A minibinder for the Dietzia phage head-tail adapter protein

An arginine on a loop of the phage head-tail adapter protein from Dietzia offered a binder a positive charge to pair with, a long side chain to pack against and a backbone to hydrogen bond with. Beside it ran strands that mixed hydrophobic and charged residues.

The target sequence was: MIVFQDRAVLERREIVDRDRYGSPIYADVEIPVRCTMSPLGSTETVAHRDMVSTRYRMLTGPRTEIKPADRVVWRGVDYDVDGDVERHTVAGRDHHFEVILKRTTG

The starting minibinder, 82 residues long, was: SEKEAKKAAKKMAKKVMKKVKKLAKKLKAPPDSDPYDFLRKVIFRMGYKLLKKEGKLSPKMFKLLTRFAFMLLEEYEDEQDQ

Co-folded model of the target and the binder:
Amino acid sequence: MIVFQDRAVLERREIVDRDRYGSPIYADVEIPVRCTMSPLGSTETVAHRDMVSTRYRMLTGPRTEIKPADRVVWRGVDYDVDGDVERHTVAGRDHHFEVILKRTTG
Amino acid sequence: SEKEAKKAAKKMAKKVMKKVKKLAKKLKAPPDSDPYDFLRKVIFRMGYKLLKKEGKLSPKMFKLLTRFAFMLLEEYEDEQDQ
């Protein structure tokens, strides 16, 4: 049983409209998500007093598909998706998604 | 004025969510579909268009509107799980 107690934000570019010629208009969107954040590396102090690992394993529920191009913001720190998104299914239905996150170094 | 921006965004989010809820009831997602991804995209499109129509389109207002709309969507989903 996975408990999604953490809250993060996915940053993504999405088509939000089309111009009169049918060409897409994009906007940066923010998608609040429930997740589980598990550290994978050494803890570092970032921004103020927070202790943050350089890498995390992020789990999301079946309603929250993560995309490889997403950027994740958690506790004010930006992360990029590192590698593939793992889709985990049970009885032919999506159960959760797993990704490895790497802190954005600038 | 930040307080006024939040108030306006919340009001507009309620307008968007009224239409989204009607759509959600009509669609009745099949077992193998992801209706939540679809509803999120509808929120983005409707929110963007509403802000443009009202002359209030900005990155700040769009983010405020969509975050309030997602809060309302989460409440709606919790009610349906009853």
């Amino acid at each position: 049983m996975i408990v999604f107690q953490d809250r993060a934000v996915l940053e993504r570019r999405e088509i939000v409209d089309r111009d009169r010629y049918g060409s897409p208009i994009y906007a940066d969107v923010e998608i609040p998500v429930r997740c589980t954040m598990s550290p994978l590396g050494s803890t570092e102090t970032v921004a103020h007093r927070d202790m943050v690992s350089t890498r995390y394993r992020m789990l999301t529920g079946p309603r929250t598909e993560i995309k490889p191009a997403d950027r994740v913001v958690w506790r004010g720190v930006d992360y990029d998706v590192d590698g593939d998104v793992e889709r985990h299914t049970v009885a032919g239905r999506d159960h959760h998604f797993e990704v490895i996150l790497k802190r954005t170094t600038g | 004025s930040e307080k006024e921006a939040k108030k306006a965004a919340k009001k507009m989010a309620k307008k968007v969510m009224k239409k989204v809820k009607k759509l959600a009831k009509k669609l009745k997602a099949p077992p193998d579909s992801d209706p939540y991804d679809f509803l999120r995209k509808v929120i983005f499109r409707m929110g963007y268009k509403l802000l443009k129509k009202e002359g209030k389109l900005s990155p700040k207002m769009f983010k405020l509107l969509t975050r309030f709309a997602f809060m309302l969507l989460e409440e709606y989903e919790d009610e349906q799980d009853q």

This binder met the target with its second and third helices. Each trial was made on the best design so far, the current lead, and compared with it. All structures and changes in binding were predicted, and none was measured.

The first trial combined Y48I, T66R and R67L. The binder's Tyr48 lay against the target's Val16 and Asp17, while Thr66 grazed target Glu30 and Arg67 formed a salt bridge with it. The set was predicted to weaken binding greatly. No reliable pose emerged, so the contacts could not show which substitution was responsible.

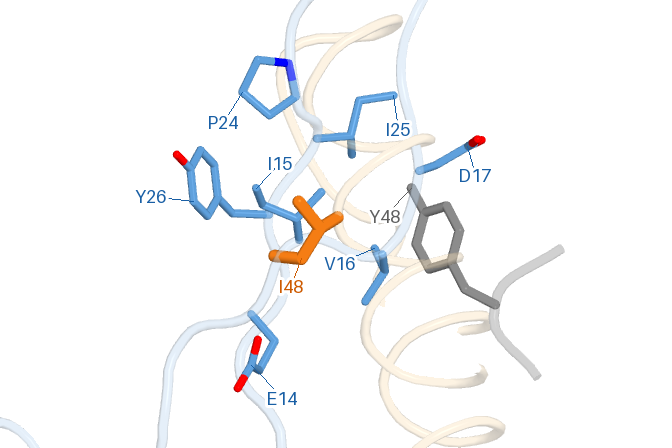
Y48I overlaid on the earlier pose near target Val16 and Asp17, with the old side chain gray, the new one orange and target residues blue. Dashes in these pictures mark polar contacts in a single prediction; the discussion ignores those that don't recur across predictions.

Next came K41A, K63Q and E74S. Binder Lys41 only brushed target Glu14, whereas Lys63 and Glu74 made salt bridges to target Glu30 and Arg34, respectively. Predicted affinity was lower. Both bridges became hydrogen bonds, and the lost charge pairing probably outweighed a new bridge from binder Asp37 to target Lys67.

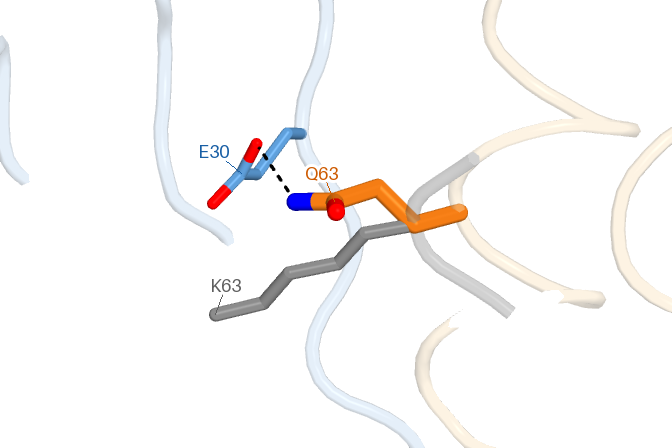
K63Q beside target Glu30.

F62M changed a third-helix phenylalanine that rested on target Val29. The calculation strongly disfavored it, and the binder could not be placed with confidence. A flexible methionine may be a poor replacement for a broad, rigid ring on this strand.

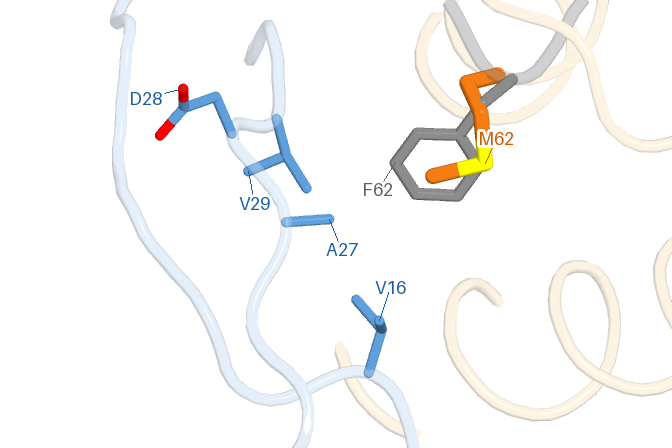
F62M with target Val16, Ala27, Asp28 and Val29.

In the second helix, R40Q replaced an arginine that leaned on target Ile31 and hydrogen bonded to the backbone of target Arg63. Predicted binding was essentially unchanged. The glutamine hardly reached Ile31 and lacked the hydrogen bond, suggesting that those contacts brought little net benefit.

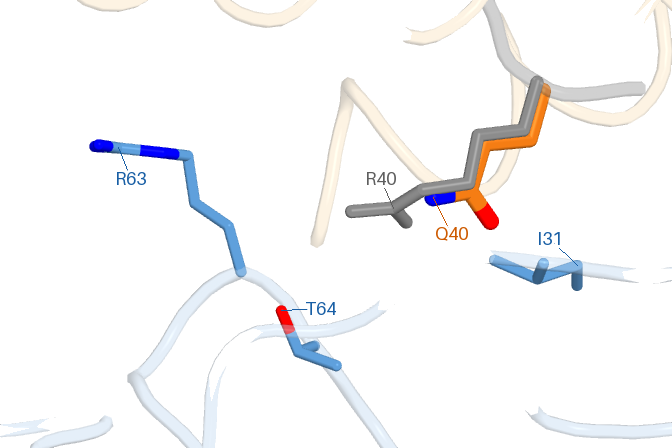
R40Q with target Ile31, Arg63 and Thr64.

E74D shortened the binder glutamate that lay along target Arg34 and paired with its charge. This was expected to reduce affinity. Aspartate kept the salt bridge but lost the packing, so reach seemed to matter as well as charge.

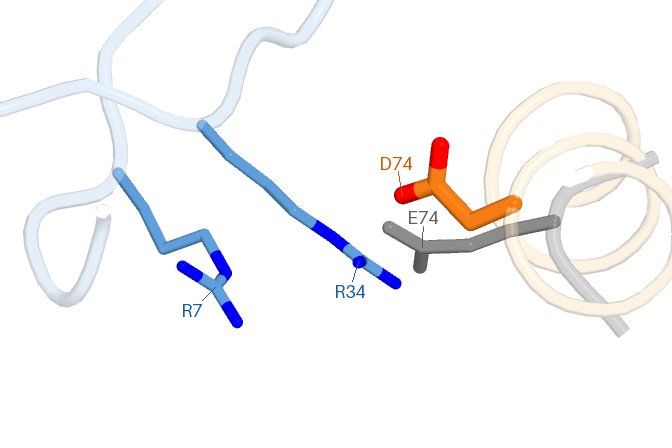
E74D near target Arg7 and Arg34.

With Y36Q, the second helix gave up a ring that sat against target Arg63, the loop arginine. The calculation had no clear preference. Glutamine packed against the same residue, which apparently did not require an aromatic partner.

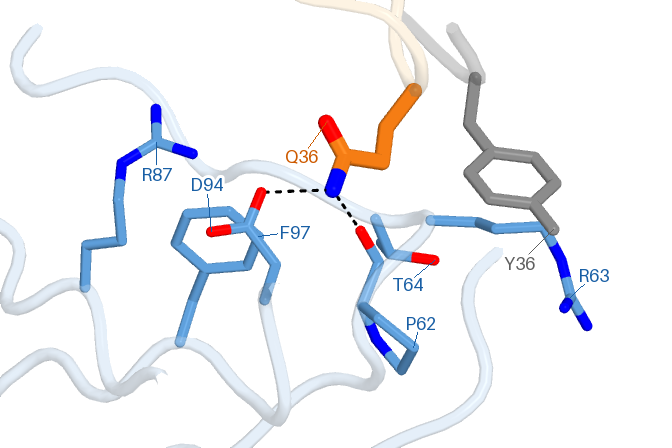
Y36Q near target Pro62, Arg63 and Asp94, with the old binder overlaid on the new pose.

D37N, R40L and F44E were tried together. Binder Asp37 skimmed target Arg12, binder Arg40 met Ile31 and the Arg63 backbone, and binder Phe44 covered Glu14, Val29 and Ile31. Predicted affinity was much lower, and there was no dependable pose. A glutamate facing hydrophobic residues and another acid was a plausible cause, though it was never tested alone.

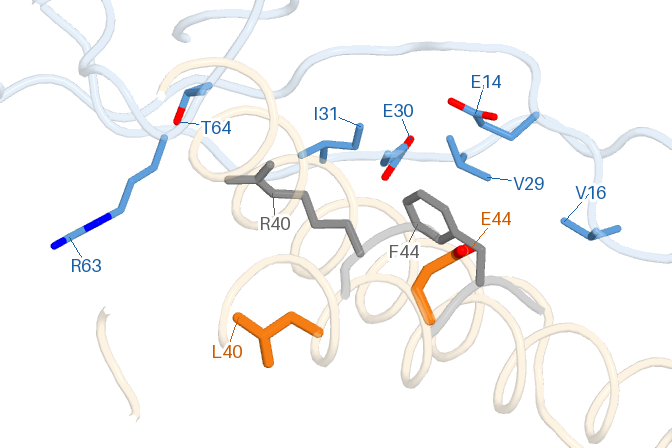
F44E and R40L overlaid on the earlier pose, with target Glu14, Val29, Ile31 and Arg63.

E77A replaced a third-helix glutamate that had no lasting contact with the target. It was predicted to strengthen binding greatly, and this variant became the current lead. Ala77 packed against target Arg63. Elsewhere, binder Ser33 gained a backbone-to-backbone hydrogen bond with target Pro62, and binder Asp32 bonded to the backbone of target Asp94 despite their like charges. The small, helix-friendly alanine may have let the binder settle closer around the arginine loop.

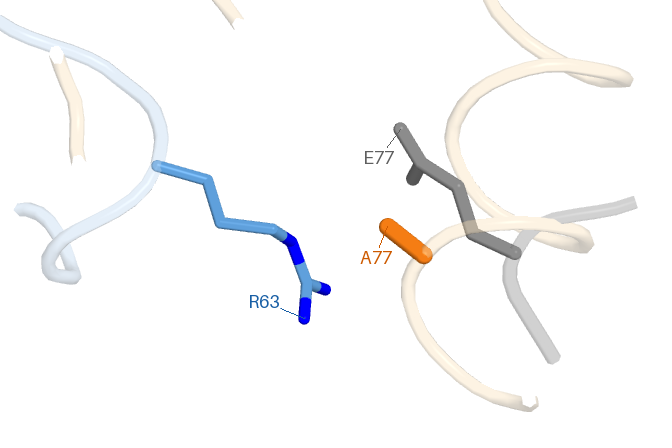
E77A beside target Arg63.

On that background, F62L altered the binder ring that now lay across target Val16, Ala27 and Val29. It was expected to reduce affinity sharply, and no trustworthy pose resulted. Leucine and methionine are both hydrophobic, so this patch probably needed the size and flat shape of phenylalanine too.

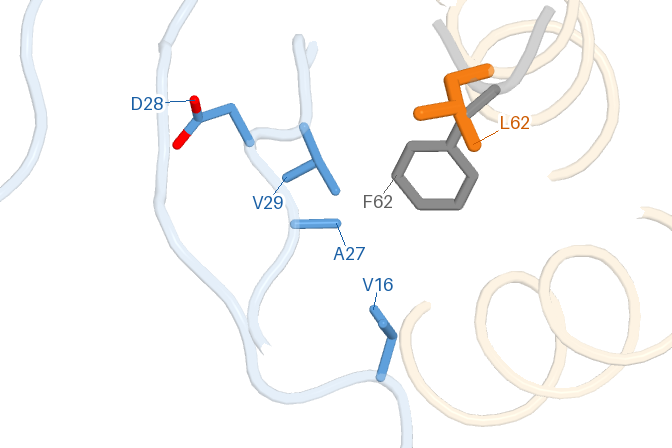
F62L with target Val16, Ala27, Asp28 and Val29.

K52L removed a second-helix lysine that formed a salt bridge with target Asp17. The substitution was heavily disfavored by the calculation. Leucine found no stable partner and the pose shifted: binder Arg40 moved near target Glu14 and Arg12, while binder Asp32 and Ser33 lost their bonds to the target backbone. The lysine may have helped hold this lead in register.

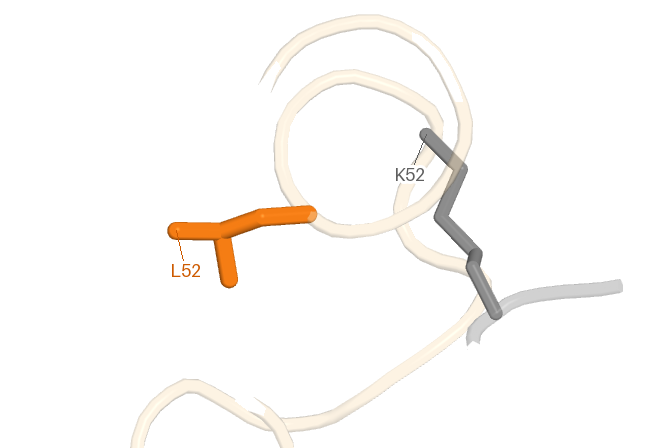
K52L with the old binder overlaid on the new pose and no target residue close enough to draw.

F44H put a more polar ring where the binder's phenylalanine covered target Glu14, Val29 and Ile31. Binding was predicted to weaken. Histidine stayed on Glu14 and Val29 but left Ile31, and binder Asp32 and Ser33 again lost their bonds to the target backbone. A bulky polar group may have sat poorly on this largely hydrophobic spot.

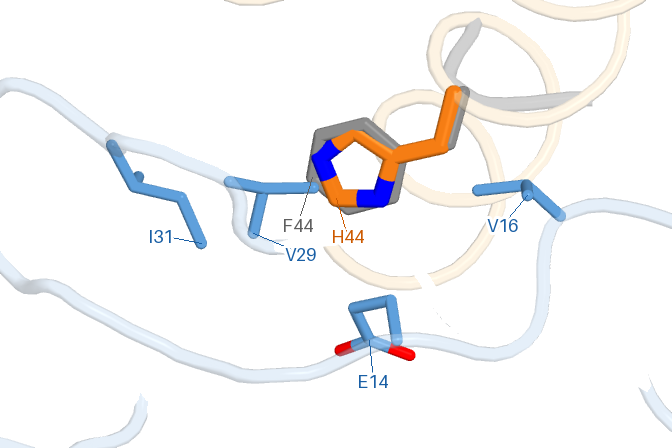
F44H among target Glu14, Val16, Val29 and Ile31.

Another trial joined S33N, Y36E and E74W. Binder Ser33 hydrogen bonded to target Pro62 and Asp94 and touched Phe97, binder Tyr36 rested on Arg63, and binder Glu74 bridged to Arg34 and Arg63. Predicted affinity fell steeply. Asn33 and Glu36 made no persistent contact, Trp74 lay on target Arg7 and Pro32, and binder Ala77 came away from Arg63. The loosened hold on the target's loops was the likely cause, but no single substitution could be blamed.

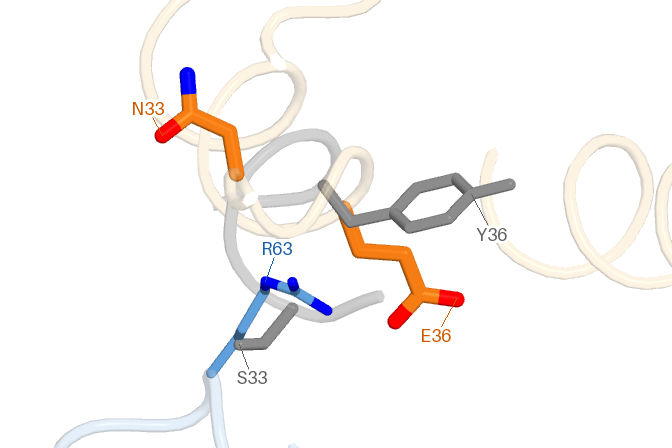
S33N and Y36E near target Arg63, with the old binder overlaid on the new pose.

D34A took an aspartate from the start of the second helix, where it sat close to target Glu65. This was expected to enhance affinity, and it joined E77A in the current lead. Alanine only grazed target Asp94, but the binder's Pro31, Ser33 and Arg67 gained packing on the target's Arg63, Glu65 and Pro32, respectively. Relief of repulsion between the acids probably allowed a closer fit.

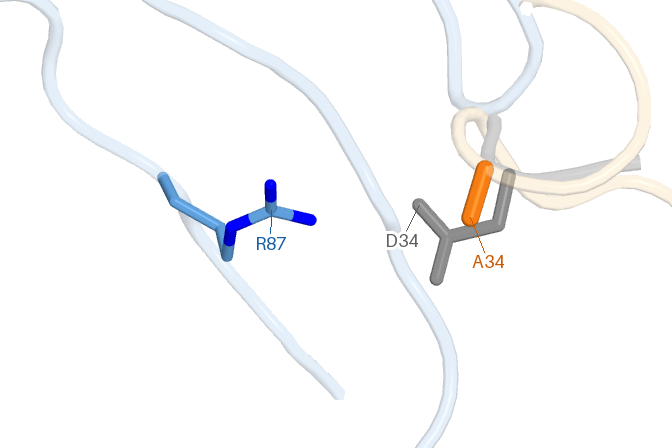
D34A near target Arg87.

S33W, R40T and R45I followed. Binder Ser33 was nestled against target Glu65 and Phe97, with hydrogen bonds to Pro62, Arg87 and Asp94. Binder Arg40 still met Ile31 and Arg63, and binder Arg45 lay on Val16. The calculation disfavored the combination. Ile45 kept its contact, Thr40 lost touch, Trp33 lay on target Arg63 instead, and binder Asp32 parted from target Arg93 and Asp94. Tryptophan may have been too large for the serine's niche, although its effect was not isolated.

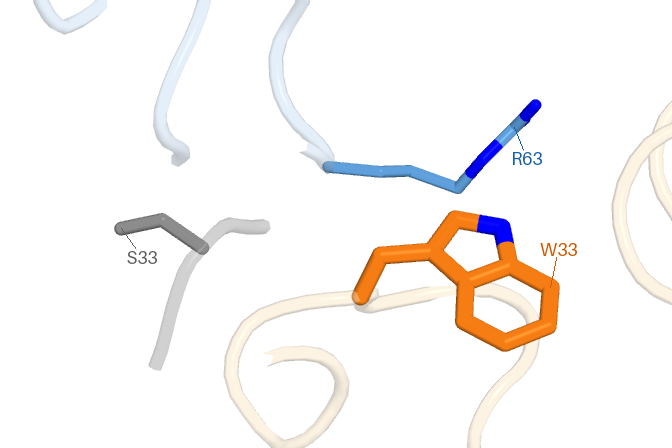
S33W beside target Arg63, with the old binder overlaid on the new pose.

Near the binder's C terminus, D81S replaced an aspartate paired with target Arg63. Predicted affinity stayed about level. Serine made only glancing contact with the arginine, so this salt bridge appeared dispensable, perhaps because other binder acids lay nearby.

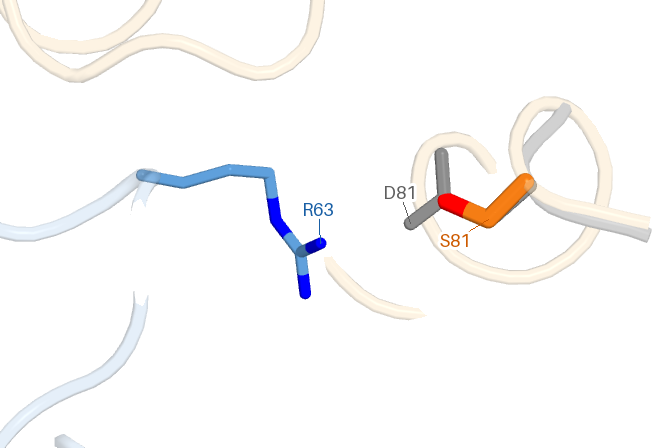
D81S beside target Arg63.

F44A, L65F and R67L were then made together. Binder Phe44 covered target Glu14, Val29 and Ile31, binder Leu65 had no regular target contact, and binder Arg67 paired with Glu30 and touched Pro32. The set was predicted to strengthen binding, and all three substitutions entered the current lead.

Ala44 just brushed target Val16 and Val29, Phe65 stayed off the target, and Leu67 remained on Pro32. The binder's Asp37 gained a salt bridge to target Arg12, and its Lys41 and Tyr48 gained packing on target Glu14 and Ala27, while its Lys52 and Lys63 lost their salt bridges. A small nonpolar residue at position 44 may have let the helix reseat in a way that histidine or glutamate did not, but the credit belonged to the whole set. R67L had also been in the first trial, a reminder that a group's result need not apply to each member.

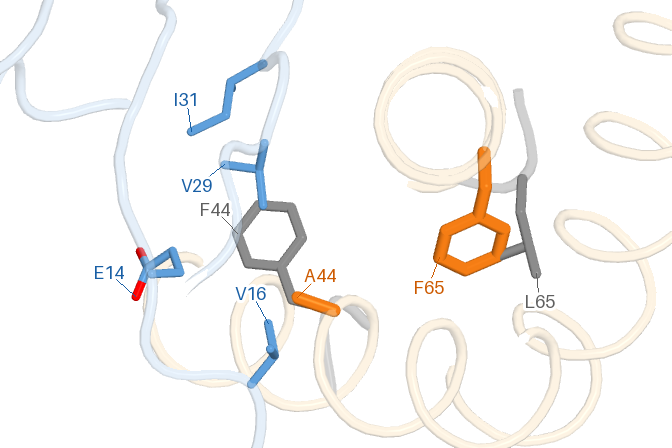
F44A and L65F with target Glu14, Val16, Val29 and Ile31.

P31N changed a binder loop proline that now lightly touched target Pro62, Arg63 and Asp94. It was expected to leave affinity much as it was, and it was not kept. Asparagine packed against Arg63 and hydrogen bonded to it, while binder Asp81 lost its bridge to that arginine, so the changes may have offset each other.

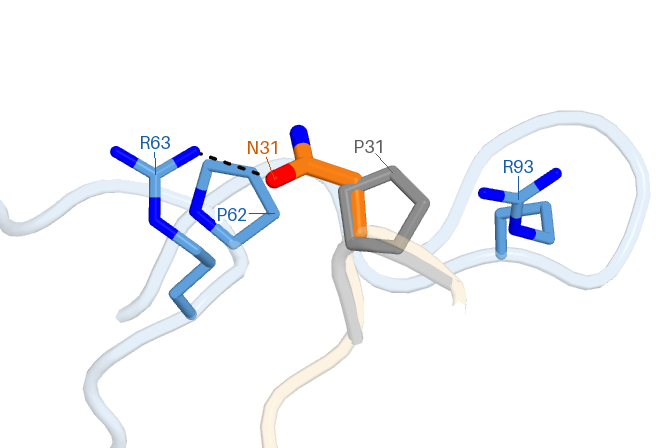
P31N with target Pro62, Arg63 and Arg93.

The best design overall carried D34A, F44A, L65F, R67L and E77A, and its predicted affinity was far higher than that of the start. Its sequence was: SEKEAKKAAKKMAKKVMKKVKKLAKKLKAPPDSAPYDFLRKVIARMGYKLLKKEGKLSPKMFKLFTLFAFMLLEEYADEQDQ

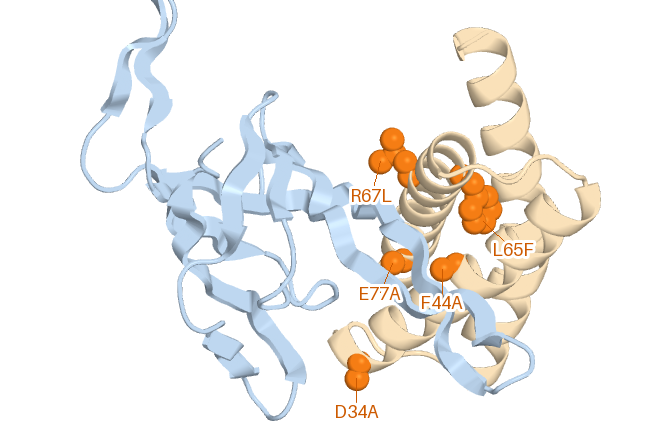
The final complex, with the target pale blue, the binder pale orange and the side chains that differ from the start as orange spheres.

On the target's strands, the predictions favored hydrophobic cover from Val16 across Ala27, Val29 and Ile31 to Pro32, supplied in the confidently modelled final interface largely by binder Tyr48, Phe62 and Phe70. The evidence was clearest for Phe62, where neither methionine nor leucine could stand in, while Phe70 was never varied. Binder position 44 suited a nonpolar residue, either phenylalanine or, alongside Phe65 and Leu67, alanine. Lysine was preferred to leucine at 52, although its salt bridge was absent from the final design.

Around target Arg63 and the neighboring loops, the predictions favored alanine at binder positions 34 and 77, the full reach of glutamate at 74, and probably a small, hydrogen-bonding serine at 33. Binder positions 31, 36, 40 and 81 each tolerated a neutral polar replacement. What the calculation suggested avoiding was an acid at 34 beside target Glu65, a glutamate at 77, a polar group at 44 and the loss of the ring at 62.